Designing an antibody against an aspartate/glutamate racemase family protein

The binder covers two helical stretches and the neighbouring loops of an aspartate/glutamate racemase family protein from Enterobacteriaceae, a surface mixing charged, polar and small hydrophobic side chains.

Target sequence: MKKLGLIGGTGPESTLLYYRKFVYEANKRIGDTFFPSLTIESINVYDVLAMCGREDYEALTKYLAKAVGNLVAAGAEVVALTGNTPHIVFNELQSCTTVPLTCSPLISTPRC

The starting antibody Fv, with heavy and light chains numbered sequentially: VH: QVKLQQSGAEFVKAGASVKLSCKTSGYDEDYVFLHWVKQSPGQGLEWIGEIYPESGYQNYNQKFKGKATLTVDKSSSTAYMHLNSLTSEDSAVYYCTSLLFVGDSWGQGTTVTVSS VL: DIELTQSPLSLPVSLGDQASISCTSSQSLLSFNGNDYLHWYLQKPGQSPKLLIYTASYRYSGVPDRFSGSGSGTDFTLKISRVEAADLGIYFCSQIFGGSLTFGGGTKLEIK

Predicted starting complex, target first:
């Protein structure tokens, strides 16, 4: 199982839901004594909202790329975005690194 | 806006080593993935590898493992590529790039000429 | 590694012509989210490459609408509806999808 890195805090409630769903689905599928390894980079959703409010998608992409880099430094092999607003730049973010990105299963956006 | 400034042309003898630099300008924007790309005479672009400046995380094209070493000095916002055991096949233009979609994300290139 | 094959290698044109450049991938670039992570660059003489099209069909900021990208899976096309002198140079397709960045061999757009 590849180690998951999660960009969370976008907002905090969606991050909690993703964490719970991920760990308990893996526990259900693999075994009663198994919880998966995972790293969370919790960012400030209000910074993300401010960048979107001024339509500064260059800044948003760079902000999220930092989160991806921090997660891979912690051993993440795949990175998931949470929250609807970070997904605005999903394609741009995936196009700047070899790190595989995925979507939270709790997110429904055109780019996921 | 990220700007990448690369070091000047290098004229070196076969068997020597060279260290190329790529300086980023822009506060806190140094925390993006940086890629190095080789352009051989006459056309071809080959990816050498990527580095994440914050942690030094690296991923290399298998072809360049042992040839190229990527490093970063965060205090000067400068990425480096070290090429060892140079041959005429290493004569090329070398680019650094952040691959970010916004702004001009490619350096101007550094020409390396290896003489026998 | 994912191989990209461009065709033609040289494309002589008159100003005002339409131009079409093909890129074929050895593996599908279609992601789970329905996006194709294939990108197009233009390198003008004496300059570094510049991004034109990302994710198969999305024009980068400031790129004229006479440039259009299309295709999915393994077969992609860049079209220029009316070639201008500023469009001359070498066009590269690229991908970063399969754990490494690779480029097509290039297509030189030049005057007849």
């Amino acid at each position: 199982m590849k180690k998951l890195g999660l960009i969370g805090g976008t907002g905090p409630e969606s991050t909690l839901l993703y964490y719970r769903k991920f760990v308990y689905e893996a526990n259900k599928r693999i075994g009663d004594t198994f919880f998966p390894s995972l790293t969370i980079e919790s960012i400030n959703v209000y910074d993300v909202l401010a960048m979107c409010g001024r339509e500064d998608y260059e800044a948003l992409t760079k902000y999220l790329a930092k989160a991806v880099g921090n997660l891979v430094a912690a051993g993440a092999e795949v990175v998931a975005l949470t929250g609807n607003t970070p997904h605005i730049v999903f394609n741009e973010l995936q196009s700047c690194t070899t790190v595989p990105l995925t979507c939270s299963p709790l997110i429904s956006t055109p780019r996921c | 806006q990220v700007k990448l400034q690369q070091s000047g042309a290098e004229f070196v003898k076969a068997g020597a080593s060279v260290k190329l630099s790529c300086k980023t300008s822009g506060y806190d924007e140094d925390y993006v993935f940086l890629h190095w790309v080789k352009q051989s005479p006459g056309q071809g672009l080959e990816w050498i590898g990527e580095i994440y400046p914050e942690s030094g995380y690296q991923n290399y094209n298998q072809k360049f493992k042992g040839k190229a070493t990527l490093t970063v000095d965060k205090s000067s916002s400068t990425a480096y590529m070290h090429l060892n055991s140079l041959t005429s096949e290493d004569s090329a233009v070398y680019y650094c790039t952040s691959l970010l979609f916004v702004g001009d994300s490619w350096g101007q290139g550094t020409t390396v000429t290896v003489s026998s | 590694d994912i191989e990209l094959t461009q065709s033609p290698l040289s494309l002589p044109v008159s100003l005002g012509d339409q131009a079409s450049i093909s890129c074929t991938s050895s593996q599908s670039l279609l992601s789970f989210n329905g996006n194709d992570y294939l990108h197009w660059y233009l390198q003008k003489p004496g300059q570094s490459p510049k991004l034109l099209i990302y994710t198969a069909s999305y024009r980068y900021s400031g790129v004229p609408d006479r440039f259009s990208g299309s295709g999915s899976g393994t077969d992609f096309t860049l079209k220029i509806s009316r070639v201008e002198a500023a469009d001359l140079g070498i066009y590269f397709c690229s991908q970063i999808f399969g754990g490494s960045l690779t480029f097509g061999g290039g297509t030189k757009l030049e005057i007849k």

All structures and outcomes here are computed, not measured. Each variant is built from, and compared with, the best design so far, called the incumbent.

Do serine in place of heavy Leu99 (CDR-H3) and alanine in place of light Tyr54 (framework) leave binding intact? Prediction: no, they impair it. Serine still touches target Cys96, but heavy Leu100 loses that contact, and alanine gives up the tyrosine's faint touch on target Glu92. The smaller side chains may support the neighbouring loops less well.

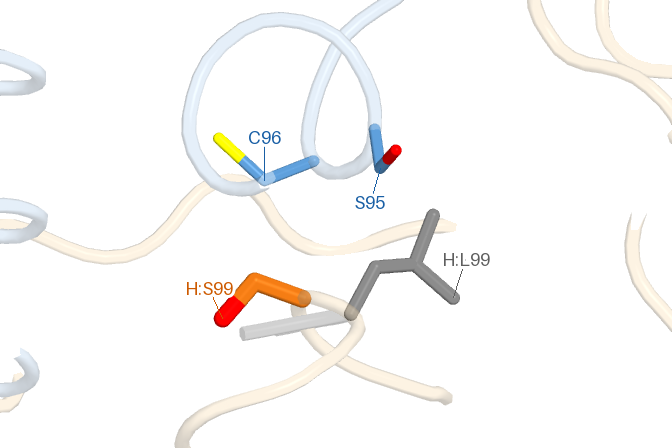
Serine in place of heavy Leu99 near target Ser95 and Cys96, with the old side chain gray, the new one orange and target residues blue. Dashes in these pictures mark polar contacts in a single prediction; a bond that most other predictions lack is treated as absent in the text.

What is the net effect of arginine in place of heavy Val102 (CDR-H3) and phenylalanine in place of light Tyr37 (CDR-L1)? Prediction: a net gain in binding. Valine merely rested against target Glu58, whereas arginine forms a salt bridge with it, despite the like charge of target Lys62 nearby. Phenylalanine keeps the ring against target Phe90, Asn91 and Gln94, losing the hydrogen bond to Asn91. Charge pairing plausibly outweighs that loss, and both mutations carry forward.

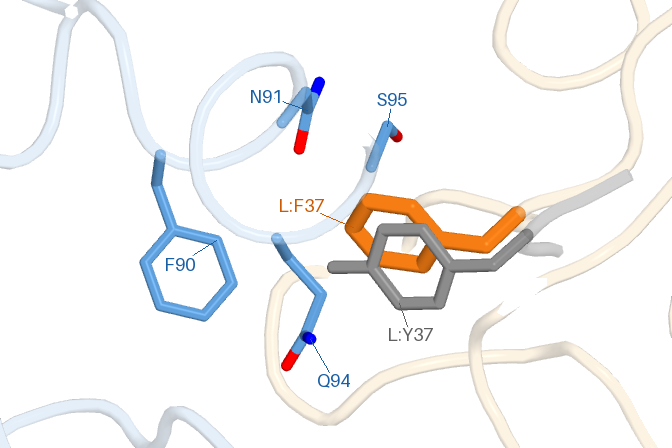
Phenylalanine in place of light Tyr37 beside target Phe90, Asn91 and Gln94.

With valine in place of heavy Tyr57 (CDR-H2) and lysine in place of heavy Leu99, does the variant bind less well? Prediction: yes, less well. Tyrosine spanned target Val72 and Val99, while the shorter valine reaches Val72 and Ala73. Lysine presses on target Cys96, possibly an awkward place for a charge.

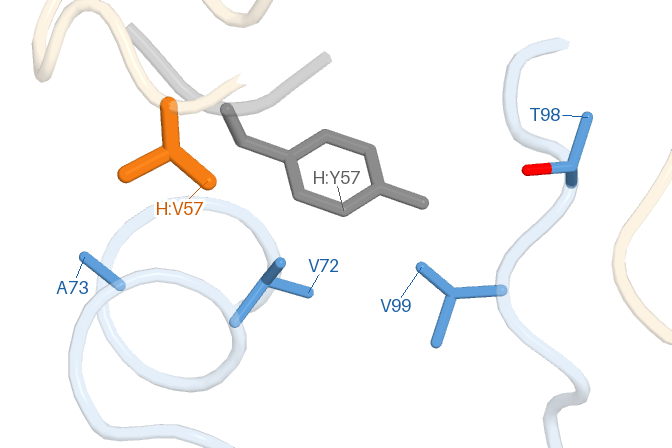
Valine in place of heavy Tyr57 near target Val72, Ala73 and Val99.

What is the likely effect of methionine in place of heavy Tyr31 (CDR-H1) and leucine in place of light Ile96 (CDR-L3)? Prediction: likely a large loss in binding. Tyrosine lay against target Lys66, and isoleucine against target Ser95, Thr97 and Thr98. The variant cannot be placed reliably on the target, so contacts cannot explain the loss.

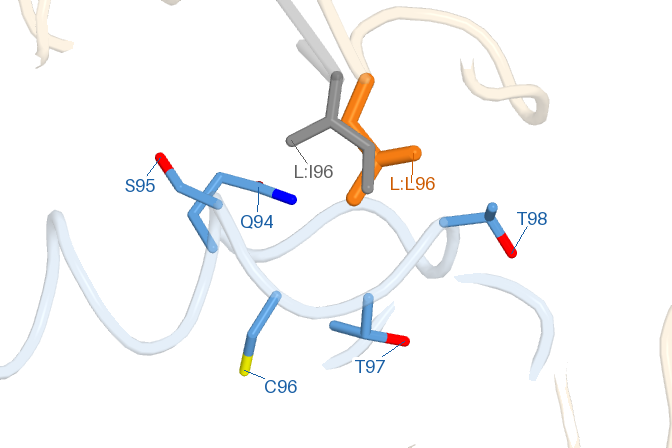
Leucine in place of light Ile96 near target Ser95, Thr97 and Thr98.

Do phenylalanine in place of heavy Tyr52 and asparagine in place of heavy Ser55, both in CDR-H2, leave binding intact? Prediction: yes, and they improve it. The ring still covers target Ala65, Lys66 and Gly69. Serine only grazed the helix, but asparagine hydrogen bonds to the backbone of target Gly69, which has no side chain to shield it. That bond may explain the gain, and both mutations join the incumbent.

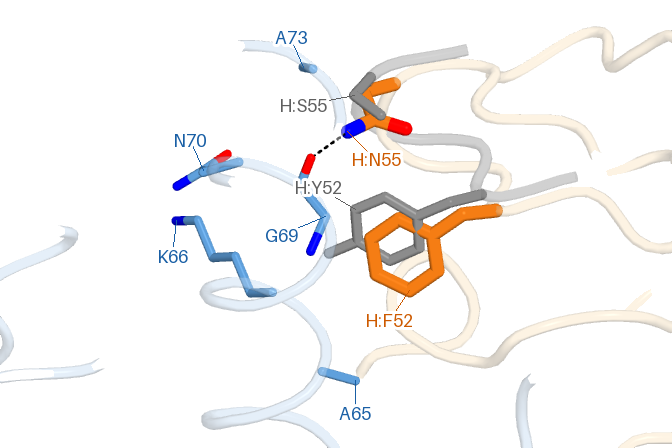
Phenylalanine in place of heavy Tyr52 and asparagine in place of heavy Ser55 near target Ala65, Lys66 and Gly69.

What is the net effect of aspartate in place of light Asn35 (CDR-L1) and asparagine in place of light Ile96? Prediction: a large net loss in binding. Aspartate turns a simple contact with target Asn91 into a hydrogen bond, and asparagine bonds to the backbone of target Gln94, Ser95 and Thr97. However, isoleucine's packing against target Thr97 and Thr98 disappears, as does the bond from heavy Glu50 to Thr97. New hydrogen bonds need not repay lost packing.

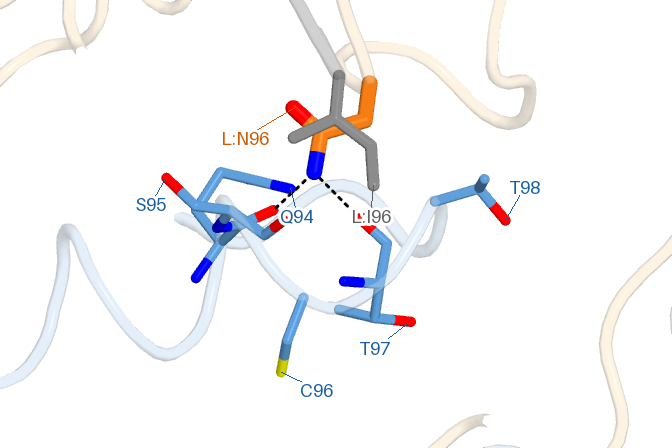
Asparagine in place of light Ile96 near target Gln94, Ser95, Thr97 and Thr98.

With leucine in place of heavy Glu50 (CDR-H2) and leucine in place of light Asn35, does the variant bind less well? Prediction: yes, less well. Glutamate hydrogen bonded to target Thr97 and Thr98, whereas leucine can only lean on Thr98. The light-chain leucine hardly reaches target Asn91. Both polar sites probably prefer polar partners.

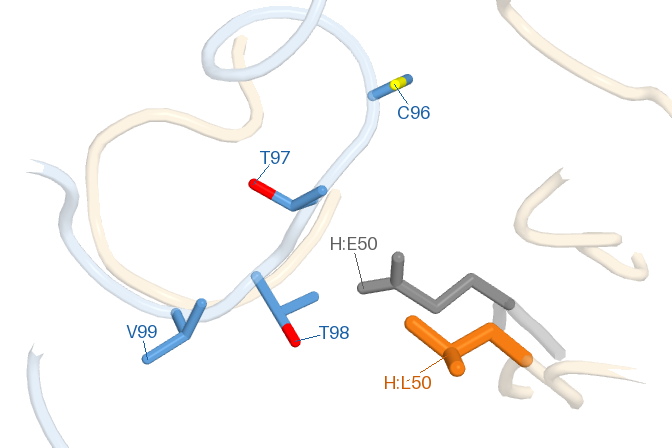
Leucine in place of heavy Glu50 near target Thr97 and Thr98.

What is the likely effect of tryptophan in place of heavy Tyr31 and aspartate in place of heavy Phe52? Prediction: likely no real change in binding. Tryptophan gives up the contacts with target Lys62 and Lys66, and aspartate only brushes target Gly69. New contacts elsewhere, including heavy Phe33 on target Val68, may compensate. The incumbent stays.

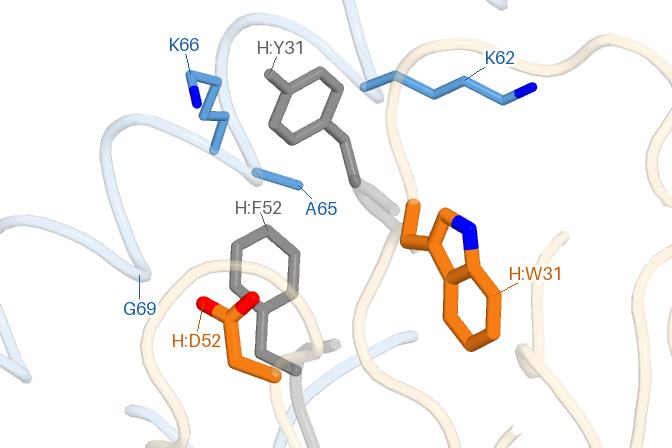
Tryptophan in place of heavy Tyr31 and aspartate in place of heavy Phe52 near target Lys62, Lys66 and Gly69.

Do histidine in place of heavy Phe101 (CDR-H3) and glutamine in place of light Leu101 (CDR-L3) leave binding intact? Prediction: no, they impair it. Histidine retains the contacts with target Glu92 and Ser95 but not Asn91, perhaps because its ring is smaller and more polar. Glutamine, like leucine, only skims target Thr98.

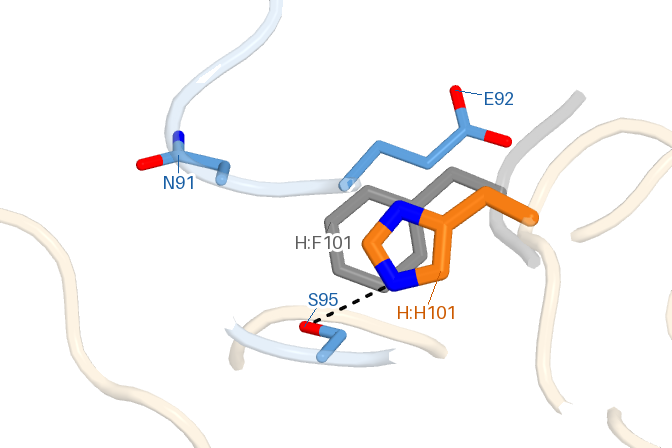
Histidine in place of heavy Phe101 near target Asn91, Glu92 and Ser95.

What is the net effect of lysine in place of heavy Tyr57 and tryptophan in place of heavy Leu99? Prediction: a net loss in binding. Lysine, like valine earlier, trades target Val99 for Ala73. Tryptophan gains a hydrogen bond to target Glu92 and packs against Ser95 and Cys96, but CDR-H1 loses contacts with target Lys62, suggesting that its bulk shifts the fit.

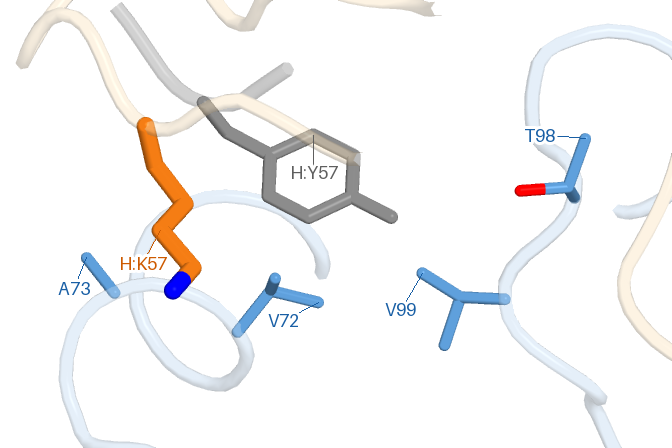
Lysine in place of heavy Tyr57 near target Val72, Ala73 and Val99.

With aspartate in place of heavy Glu54 (CDR-H2) and serine in place of light Phe32 (CDR-L1), does the variant bind less well? Prediction: no, it binds better. Glutamate only grazed target Asn70, while the shorter aspartate forms a salt bridge with target Lys66. Serine surrenders the ring's packing on target Thr102 and Cys103. The salt bridge is the likelier benefit, and both mutations carry forward.

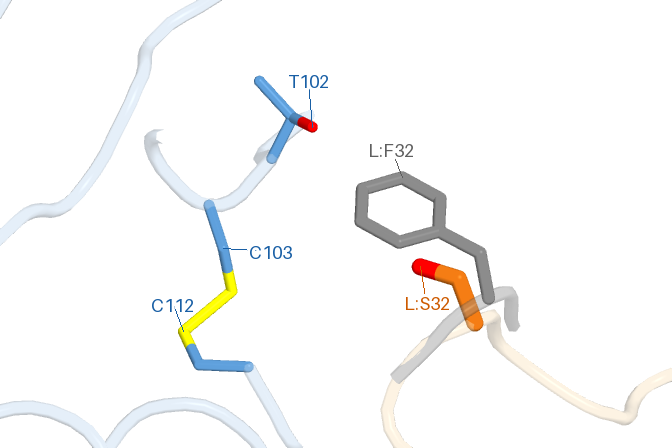
Serine in place of light Phe32 near target Thr102, Cys103 and Cys112.

What is the likely effect of phenylalanine in place of heavy Leu100 (CDR-H3) and asparagine in place of light Ile96? Prediction: likely a large loss in binding. Phenylalanine leaves leucine's partners, target Glu92 and Cys96, for Glu58 and Thr61. Asparagine again swaps threonine packing for backbone bonds, and heavy Glu50 loses bonds to target Thr97 and Thr98, hinting at a disturbed hold on this loop.

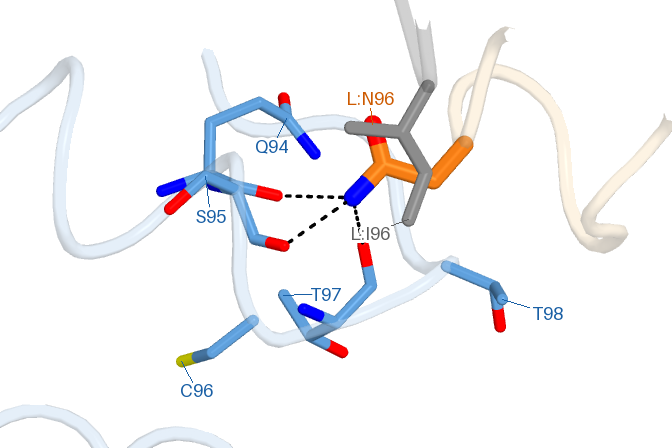
Asparagine in place of light Ile96 beside target Gln94 through Thr98.

Do glutamate in place of heavy Phe33 (CDR-H1) and leucine in place of heavy Tyr57 leave binding intact? Prediction: no, they impair it severely. The rings rested on target Thr97 and on target Val72 and Val99, respectively. No dependable bound arrangement emerges, so a poor fit of charge against this uncharged patch is only a guess.

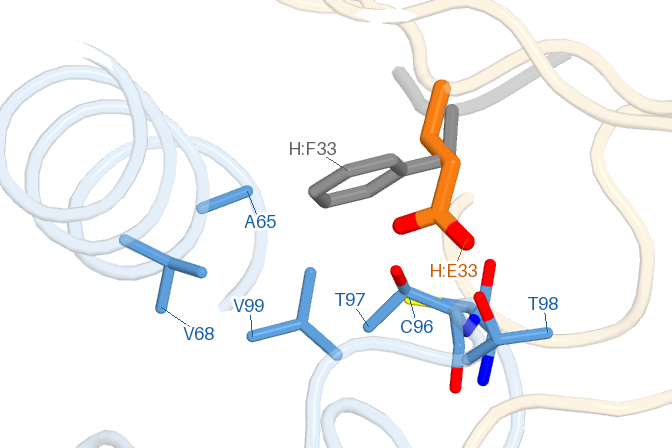
Glutamate in place of heavy Phe33, laid onto the incumbent's pose, near target Val68, Thr97 and Val99.

What is the net effect of asparagine in place of light Ile96 and leucine in place of neighbouring light Phe97? Prediction: a large net loss in binding. Leucine reaches target Gln94, where phenylalanine had no lasting contact, but asparagine again abandons the packing on target Thr97 and Thr98. Suspicion falls on this recurring mutation.

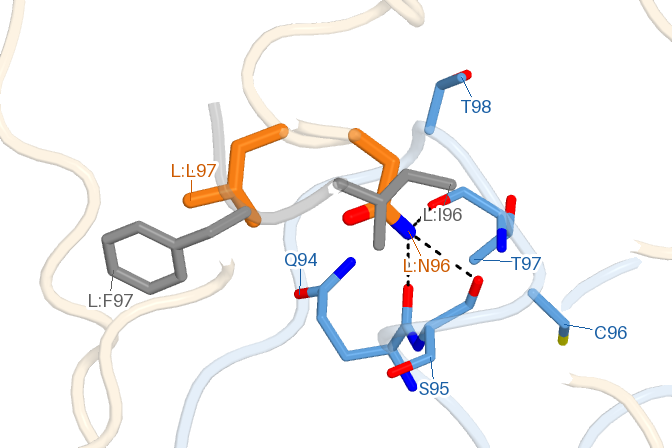
Asparagine in place of light Ile96 and leucine in place of light Phe97 near target Gln94 through Thr98.

With phenylalanine in place of heavy Leu100 and glycine in place of light Leu101, does the variant bind less well? Prediction: no, about as well. Phenylalanine loses target Cys96 but keeps Glu92 and adds Glu58, Thr61 and Lys62. Glycine removes a side chain that scarcely met target Thr98. The incumbent stays, and the ring's tolerance here further implicates light Asn96 in their earlier pairing.

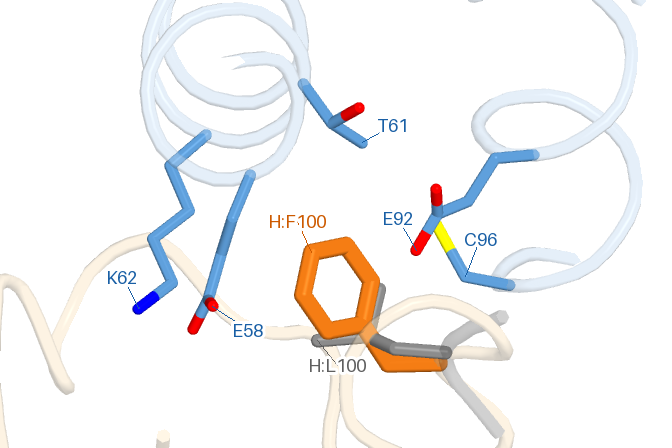
Phenylalanine in place of heavy Leu100 near target Glu58, Thr61, Lys62 and Glu92.

What is the likely effect of isoleucine in place of heavy Phe101 and asparagine in place of light Ile96? Prediction: likely a loss in binding. Isoleucine preserves packing on target Asn91, Glu92 and Ser95, but the backbone hydrogen bond to Glu92 goes. Asparagine repeats its exchange of packing for polar bonds, and either change could contribute.

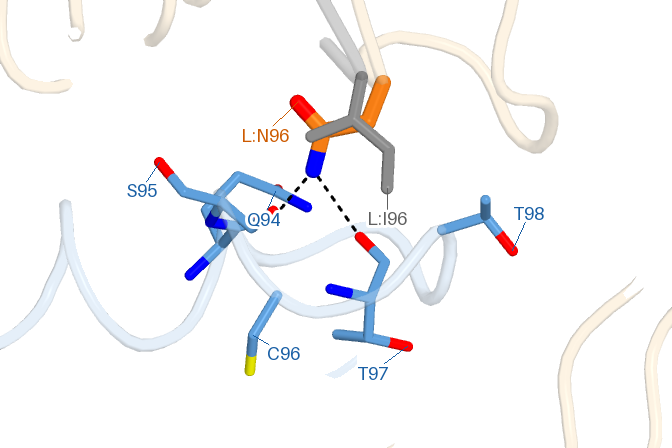
Asparagine in place of light Ile96 near target Ser95, Thr97 and Thr98.

Do phenylalanine in place of heavy Leu99 and aspartate in place of heavy Leu100 leave binding intact? Prediction: no, they impair it. Phenylalanine, like leucine, only brushes target Ser95 and Cys96. Aspartate loses the contacts with target Glu92 and Cys96, and heavy Phe101 and Arg102 lose their backbone bonds to Glu92. Repulsion between the acids is a plausible cause.

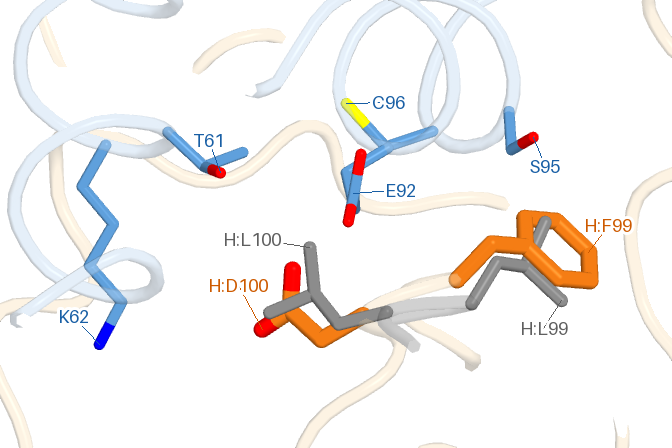
Phenylalanine in place of heavy Leu99 and aspartate in place of heavy Leu100 near target Glu92, Ser95 and Cys96.

The best design overall carries heavy Phe52, Asp54, Asn55 and Arg102 with light Ser32 and Phe37. It has a confidently modelled interface and is predicted to bind far better than the start.

Final sequence: VH: QVKLQQSGAEFVKAGASVKLSCKTSGYDEDYVFLHWVKQSPGQGLEWIGEIFPDNGYQNYNQKFKGKATLTVDKSSSTAYMHLNSLTSEDSAVYYCTSLLFRGDSWGQGTTVTVSS VL: DIELTQSPLSLPVSLGDQASISCTSSQSLLSSNGNDFLHWYLQKPGQSPKLLIYTASYRYSGVPDRFSGSGSGTDFTLKISRVEAADLGIYFCSQIFGGSLTFGGGTKLEIK

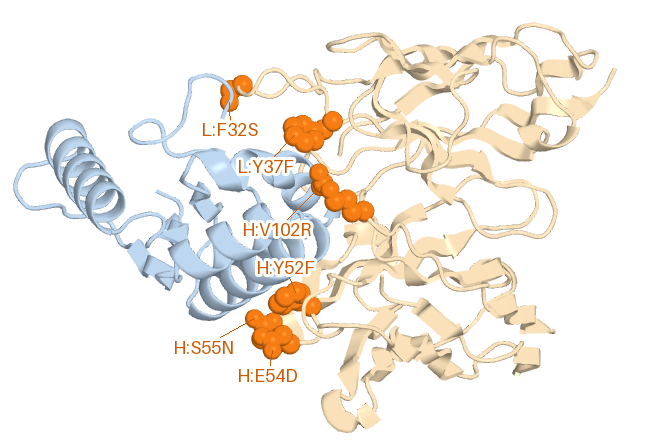
The final complex, with the target pale blue, the binder pale orange and side chains that differ from the start as orange spheres.

Because mutations came in pairs, individual contributions remain inferences. The predictions favor complementary charges on the helices: heavy Asp54 for target Lys66, and heavy Arg102, which pairs with target Glu92 in the final model after first meeting Glu58. They also favor an amide at heavy 55 for the backbone of target Gly69, and aromatic rings at heavy 33, 57 and 101 against target Thr97, Val72 and Val99, and Asn91 through Ser95, respectively.

Around target Ser95 through Thr98, the predictions favor isoleucine at light 96 for packing beside glutamate at heavy 50 for hydrogen bonding, with leucine retained at heavy 99. They argue against stripping those glutamate bonds, putting an acid at heavy 100 near target Glu92, and above all trading light Ile96 for asparagine, however attractive its hydrogen bonds look.